Substitutions in a minibinder against a FAS1-like dehydratase domain-containing protein from Bacillales

Target sequence: MEQEFHYAPFVVEAGKIREFALAIGLRNPVYFNKEAAVDAGYRDIPAPPTYTTVIDFWNERDFYQLFAVWGLDPNDILHGEQSFEYEQDIISGDVISAKAVLTDRFDKKDKRFYLIETTYRNQDHEVVCIGRATLIERREQHGAEIAGHRKTSTRAD

Starting binder: MKPRKIIFDFESPPATLTLEGPFTEEEKQGLINVAKAADRAKQEGDHIAVLNLPSLQIREAARQQ

A model of the two together, with the target as the first chain:
Amino acid sequence: MEQEFHYAPFVVEAGKIREFALAIGLRNPVYFNKEAAVDAGYRDIPAPPTYTTVIDFWNERDFYQLFAVWGLDPNDILHGEQSFEYEQDIISGDVISAKAVLTDRFDKKDKRFYLIETTYRNQDHEVVCIGRATLIERREQHGAEIAGHRKTSTRAD
Amino acid sequence: MKPRKIIFDFESPPATLTLEGPFTEEEKQGLINVAKAADRAKQEGDHIAVLNLPSLQIREAARQQ
């Protein structure tokens, strides 16, 4: 059975775009001013590349809830590869619905690999971005306390 | 309109960045800044924080004070 996770619908807001743009060092007025964005040919203020991370993490049903639903321990997960393939701009005022699908899971040596594909769709149900992530789980050998089969003595009655 | 693709490889520092399609020089610098933030997060032990850029902005602002 293929596992799915649905983020809650996310309204793209100019204020969050501004904060994200500042965080990654963007200064182009299109990210901060609607008139500048319209003059540049956008409908409204565009989200910068990688803004889908805001959709994943500042969502009422966020990426850490995906871990919980899929039984992943964030303390044991490393991020390997991440890609974003944009089909359309994401624009202030859009309502983005995102669905993550576990497309593959396999073990290799002491690691388990999870391949996740997230499809981001706008309010018109058009794909705007496809994100792909590789998560790598190190299979911990256990708390090393007691060689698994610590003898549990029968309680002396 | 030509599709744009961004690929980060975070497995071994420093993070690598591959771009397909048109990007402005400013967009490229912004993506480089994302890769650098991911490297810093990994050095601090925050392997999941690599893509949690909004929380990184809060930490960056606090550091500048």

All structures and outcomes here were computed, and none was measured.

Round 1. Binder Phe8 went to Arg and Glu11 to Leu. Phe8 had packed against target Thr50 and Phe84, and Glu11 against target Ile136. The predicted change in binding was a large decrease. Arg8 hydrogen-bonded to target Gln82 but lost the ring's packing, while Leu11 touched target Gly80 and Ile136. A charge may have suited that partly nonpolar site poorly.

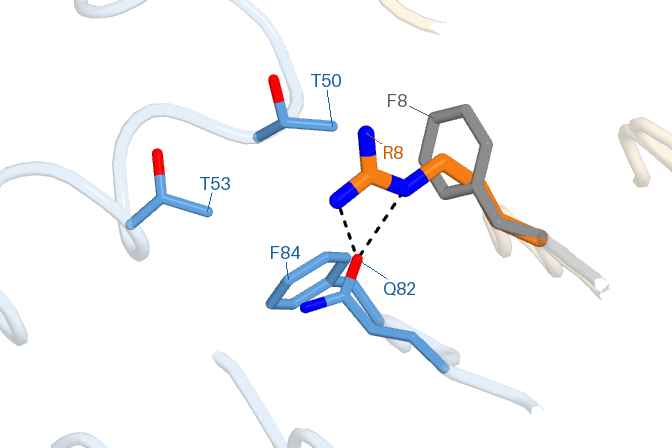
Binder Phe8 to Arg near target Thr50, Gln82 and Phe84, with the old side chain gray, the new one orange and target residues blue. The close-ups each come from a single predicted structure, whose polar contacts are dashed; the text counts only contacts that most of the models share.

Round 2. Binder Asn33, hydrogen-bonded to the backbone of target Ile24, went to Thr, and Leu53, resting on target Phe20, went to Phe. Predicted binding stayed about the same, and the starting design remained the incumbent. Thr33 packed against target Ile24, while Phe53 found no lasting contact. Either the old contacts mattered little or the changes offset each other.

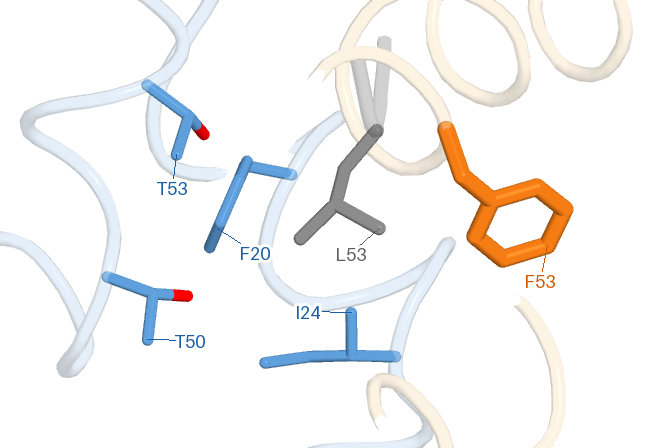
Binder Leu53 to Phe near target Phe20, Ile24, Thr50 and Thr53.

Round 3. Binder Phe10 went to Ile and Glu27 to Gly. They had packed against target His79 and Pro49, respectively. This variant was predicted to bind less tightly than the incumbent. Ile10 kept its predecessor's contacts, but Gly27 made none. Glycine also tends to destabilize helices, which may have added to the cost.

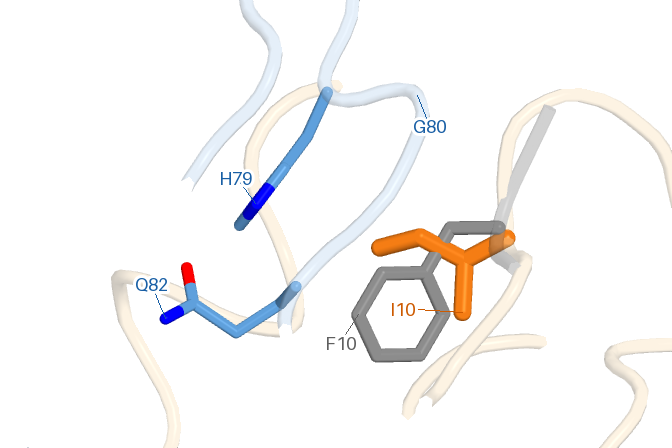
Binder Phe10 to Ile near target His79, Gly80 and Gln82.

Round 4. In the binder's first strand, Arg4 went to Phe and Ile6 to Trp. Their backbones had paired with target Tyr86 and Phe84, respectively, and Ile6 had packed against both rings. Computationally, binding compared very unfavorably with the incumbent's. The pairing survived, with Phe4 against target Tyr86 and Trp6 against target Thr50 and Phe84. Binder Phe8 lost those last two contacts, suggesting crowding by the indole.

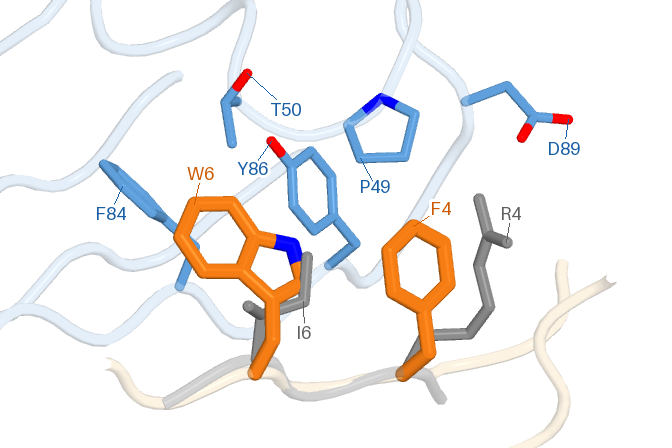
Binder Arg4 to Phe and Ile6 to Trp near target Pro49, Thr50, Phe84 and Tyr86.

Round 5. Binder Asp9, which only grazed target Gly80, went to Glu, and Glu27, lying against target Pro49, went to Leu. The resulting complex was predicted to be much less stable. Glu9 came close to target Glu81, Leu27 made no lasting contact, and the binder shifted, losing packing at Leu51 and Pro54. Repulsion between the two carboxylates probably contributed.

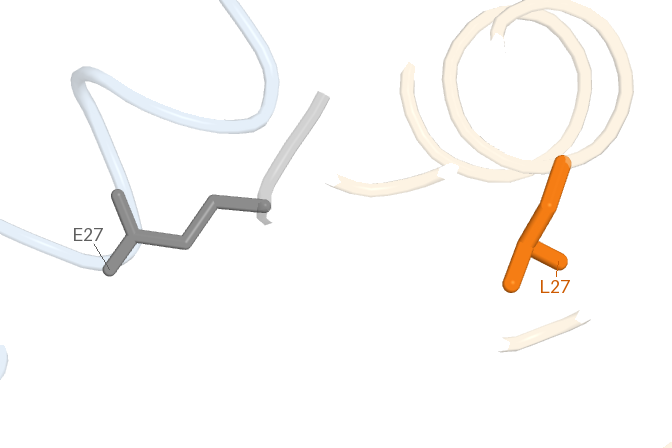
Binder Glu27 to Leu, with the old binder laid onto the new pose and no target residue near enough to draw.

Round 6. Binder Lys5 went to Arg and Ile6 to Met. Lys5 had lain against target Glu85, near the like charge of target Arg132, and Ile6 against target Phe84 and Tyr86. The binder appeared in the model to bind less tightly. Arg5 avoided the close like charge and Met6 added target Pro49, while binder Phe8 left target Phe84. These contacts did not clearly explain the decline.

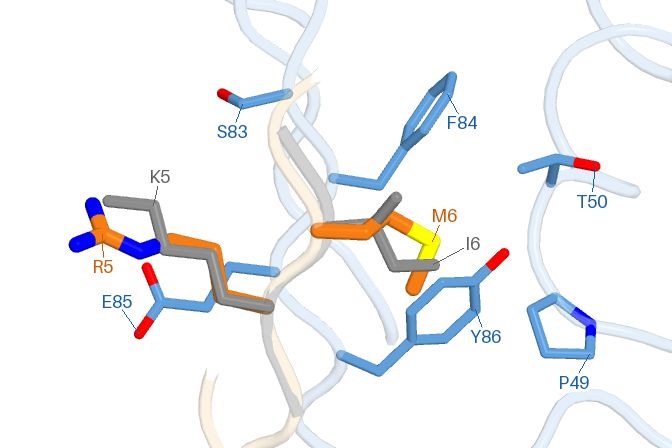
Binder Lys5 to Arg and Ile6 to Met near target Pro49, Phe84, Glu85 and Tyr86.

Round 7. Binder Glu26 went to Ile in the first helix, and Val50 to Leu in the second. Glu26 had touched target Leu26 and Asn28 and hydrogen-bonded to the backbone of target Arg27 and Asn28; Val50 had touched target His79. Predicted binding increased, and this variant became the incumbent. Ile26 retained only packing on target Asn28, but Leu50 added a backbone hydrogen bond to target His79. Binder Arg4 gained a salt bridge to target Asp89, and Ile48 reached target Pro74, while Phe8 lost its packing. Better seating of the second helix may have outweighed the losses.

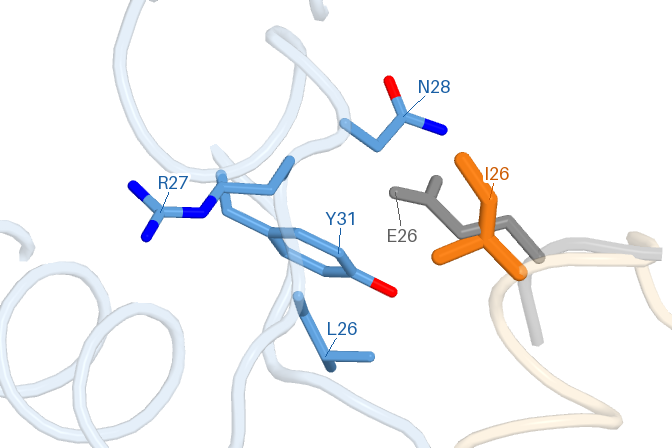
Binder Glu26 to Ile near target Leu26, Arg27, Asn28 and Tyr31.

Round 8. Binder Ile26, touching target Asn28, went back to Glu, and Ser55, with no lasting target contact, went to His. Modelled binding strengthened, and the new incumbent carried Leu50 and His55 with Glu26 restored. Glu26 regained its hydrogen bonds to the backbone of target Arg27 and Asn28, a plausible benefit since carboxylates pair well with exposed loop amides. His55 made no steady contact, though an indirect effect remained possible: nearby binder Gln57 and Ile58 gained packing on target Ile24 and Phe20, respectively.

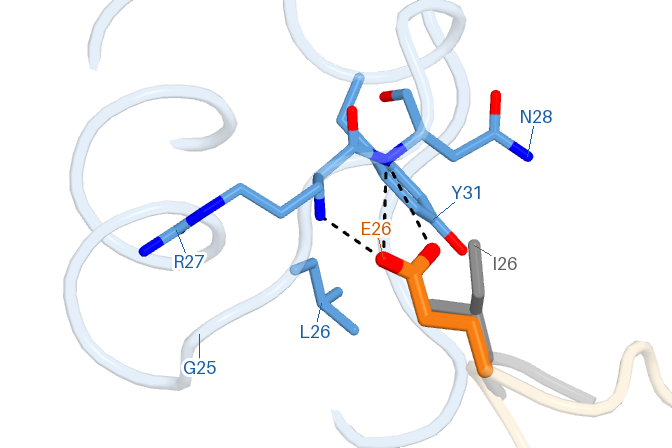
Binder Ile26 to Glu near target Leu26, Arg27, Asn28 and Tyr31.

Round 9. Binder Leu51 went to Ile and Leu53 to Arg. In the incumbent, Leu51 had nestled among target Phe67, Pro74, Ile77 and His79, and Leu53 against target Thr53, His79 and Gln82. The variant was predicted to bind far less tightly. The binder shifted, moving Ile51 to target Thr53, Gln82 and Phe84 and leaving Arg53 without steady contact. Branching near the backbone at 51, or charge at 53, may have spoiled the fit.

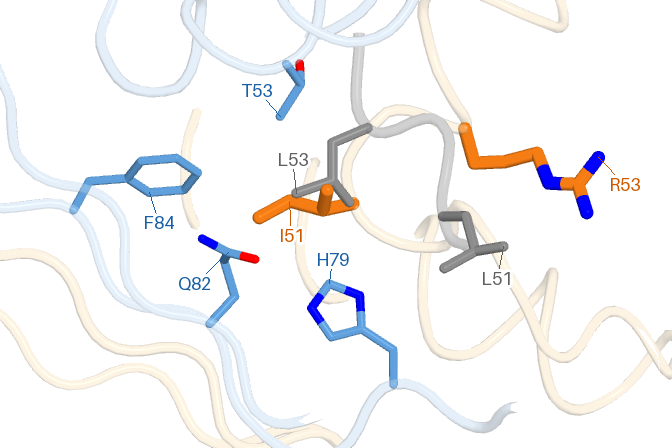
Binder Leu51 to Ile and Leu53 to Arg near target Thr53, His79, Gln82 and Phe84, with the old binder laid onto the new pose.

Round 10. In the binder's third helix, Gln57 went to Lys and Ile58 to Val. Gln57 had touched target Ile24 and hydrogen-bonded to target Thr50; Ile58 had packed against target Phe20, Ala23 and Trp58. Computed binding compared unfavorably with the incumbent's. The pose moved, Lys57 had no lasting partner, and Val58 merely brushed target Trp58. The helix had probably lost both polar and nonpolar anchoring.

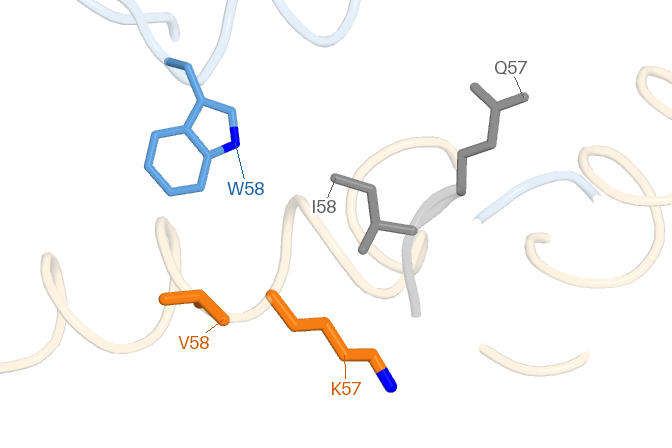
Binder Gln57 to Lys and Ile58 to Val near target Trp58, with the old binder laid onto the new pose.

Round 11. Binder Ile6 went to Lys and Phe8 to Tyr. Their backbones had paired with target Phe84 and Gln82, respectively, and Ile6 had touched target Pro49. The modelled complex became much less stable. Both pairings held, and Lys6 hydrogen-bonded to target Tyr86 and the backbone of target Pro49, but binder Arg4 lost its salt bridge. The new bonds may not have repaid the cost of taking polar groups out of water.

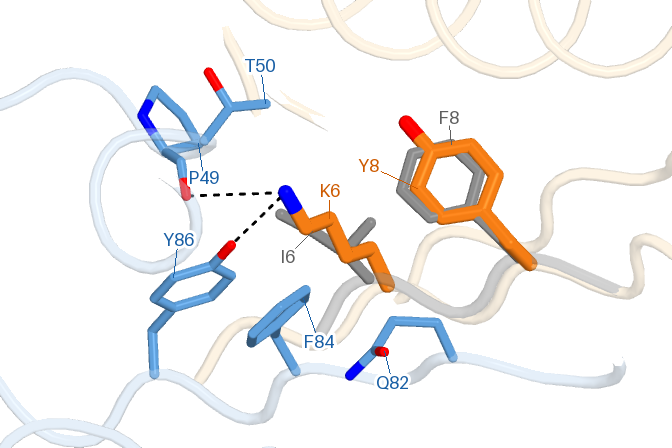
Binder Ile6 to Lys and Phe8 to Tyr near target Pro49, Gln82, Phe84 and Tyr86.

Round 12. Binder Glu27 went to Arg and Ile58 to Met. Glu27 had hydrogen-bonded to target Tyr31 and touched target Pro49; Ile58 had lain against target Phe20, Ala23 and Trp58. The binder appeared in the prediction to bind far less tightly. Arg27 kept both contacts and added a hydrogen bond to target Tyr42, while Met58 lost target Phe20. The charge reversal or thinner packing could have been responsible.

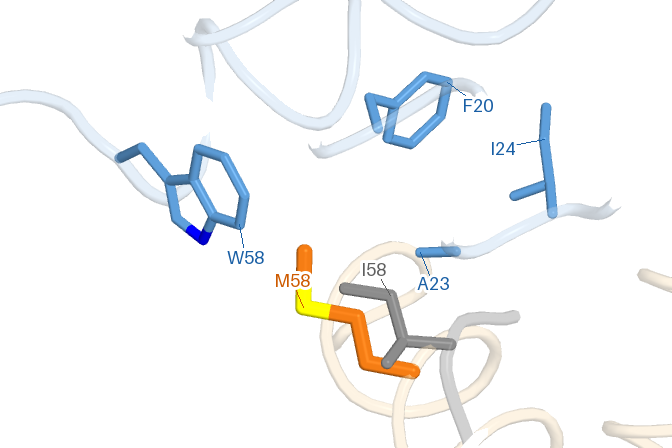
Binder Ile58 to Met near target Phe20, Ala23, Ile24 and Trp58.

Round 13. Binder Glu27, partnered with target Tyr31 and Pro49, went to Lys, and Leu31, which skimmed target Thr50, went to Gln. The computed change in binding was a large decrease. Lys27 hydrogen-bonded to target Tyr42 instead of Tyr31, and Gln31 remained marginal. Every replacement of Glu27 had accompanied a predicted loss, suggesting a preference for the acid, though none was tested alone.

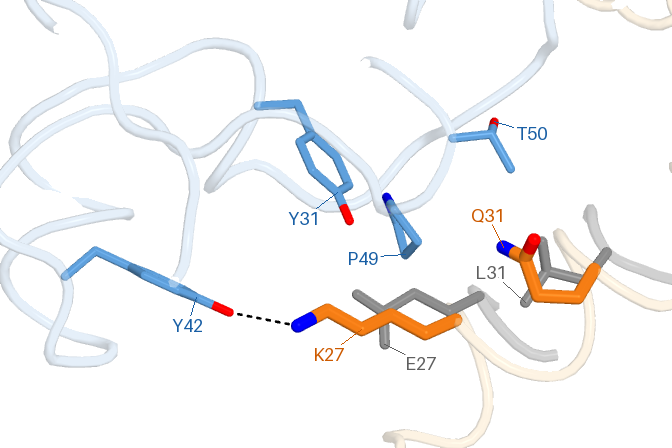
Binder Glu27 to Lys and Leu31 to Gln near target Tyr31, Tyr42, Pro49 and Thr50.

Round 14. Binder Ile6, touching target Pro49, went to Leu, and Leu50, held against target His79, went to Gln. Modelled binding persisted roughly unchanged, and the incumbent stayed. Leu6 packed against target Phe84, while Gln50 touched target Leu78 and hydrogen-bonded to the backbone of target Ile77 and His79. Those bonds may have made up for lost contacts, including binder Arg4's salt bridge.

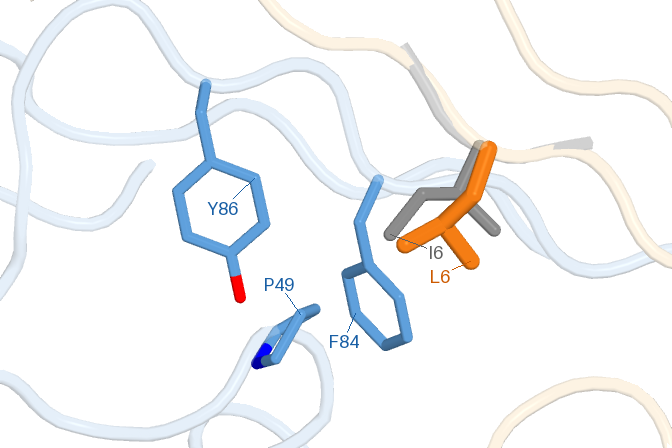
Binder Ile6 to Leu near target Pro49, Phe84 and Tyr86.

Round 15. Binder Glu11 went to Asp and Asn52 to Val, both in loops. Glu11 had packed against target Gly80 and Ile136, and Asn52 against target Phe57. This variant was predicted to bind much less tightly. The binder shifted, Asp11 kept only a backbone bond to target Gly80, and Val52 lost contact. Asp was perhaps too short, and Val may have suited the turn between helices poorly.

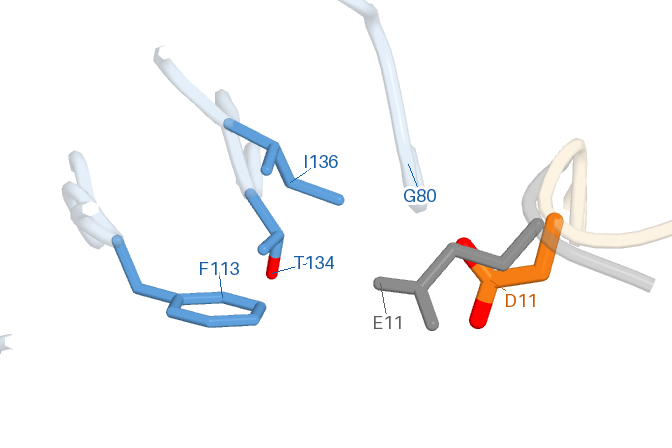
Binder Glu11 to Asp near target Gly80, Phe113, Thr134 and Ile136.

Round 16. Binder Leu51 went to Val and Ile58 to Met. Leu51 had sat among target Phe67, Pro74, Ile77 and His79, and Ile58 against target Phe20, Ala23 and Trp58. Computationally, binding was weaker than the incumbent's. Met58 kept those contacts and added target Ile24, whereas Val51 retained only target Phe67 and turned to target Phe57 and Phe63. As in round 9, a side chain branched near the backbone seemed unable to take leucine's place.

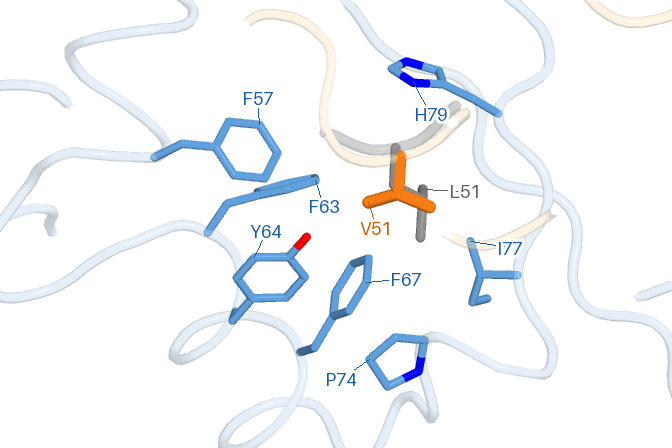
Binder Leu51 to Val near target Phe57, Phe63, Phe67, Pro74, Ile77 and His79.

The best design came from round 8 and differed from the start by Val50 to Leu and Ser55 to His. It was predicted to bind far better than the start, with a confidently modelled interface.

Final binder: MKPRKIIFDFESPPATLTLEGPFTEEEKQGLINVAKAADRAKQEGDHIALLNLPHLQIREAARQQ

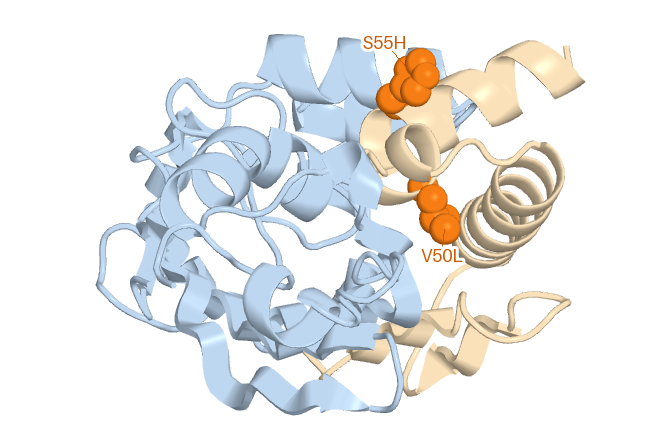
The final complex, with the target pale blue, the binder pale orange and side chains that differ from the start as orange spheres.

Because substitutions came in pairs, preferences at single positions remained inferences. The predictions favored a binder strand running from Arg4 into the loop at Glu11, backbone-paired with target Tyr86, Phe84, Gln82 and Gly80. Along it, they favored Arg4 near target Asp89, Ile or Leu at 6, Phe at 8 and 10, and Glu at 11. On the first helix, they favored Glu26 against the backbone of target Arg27 and Asn28, and Glu27 beside target Tyr31.

Around target His79, the favored binder residues were Leu or Gln at 50, Leu51 reaching target Phe67, Pro74 and Ile77, and an uncharged residue at 53. The third helix did best with Gln57 at target Thr50 and Ile58 against target Phe20, Ala23 and Trp58. The predictions argued against Trp or Lys at 6, polar groups at 8, an extended acid at 9 facing target Glu81, positive charge at 27, 53 or 57, and Ile or Val at 51.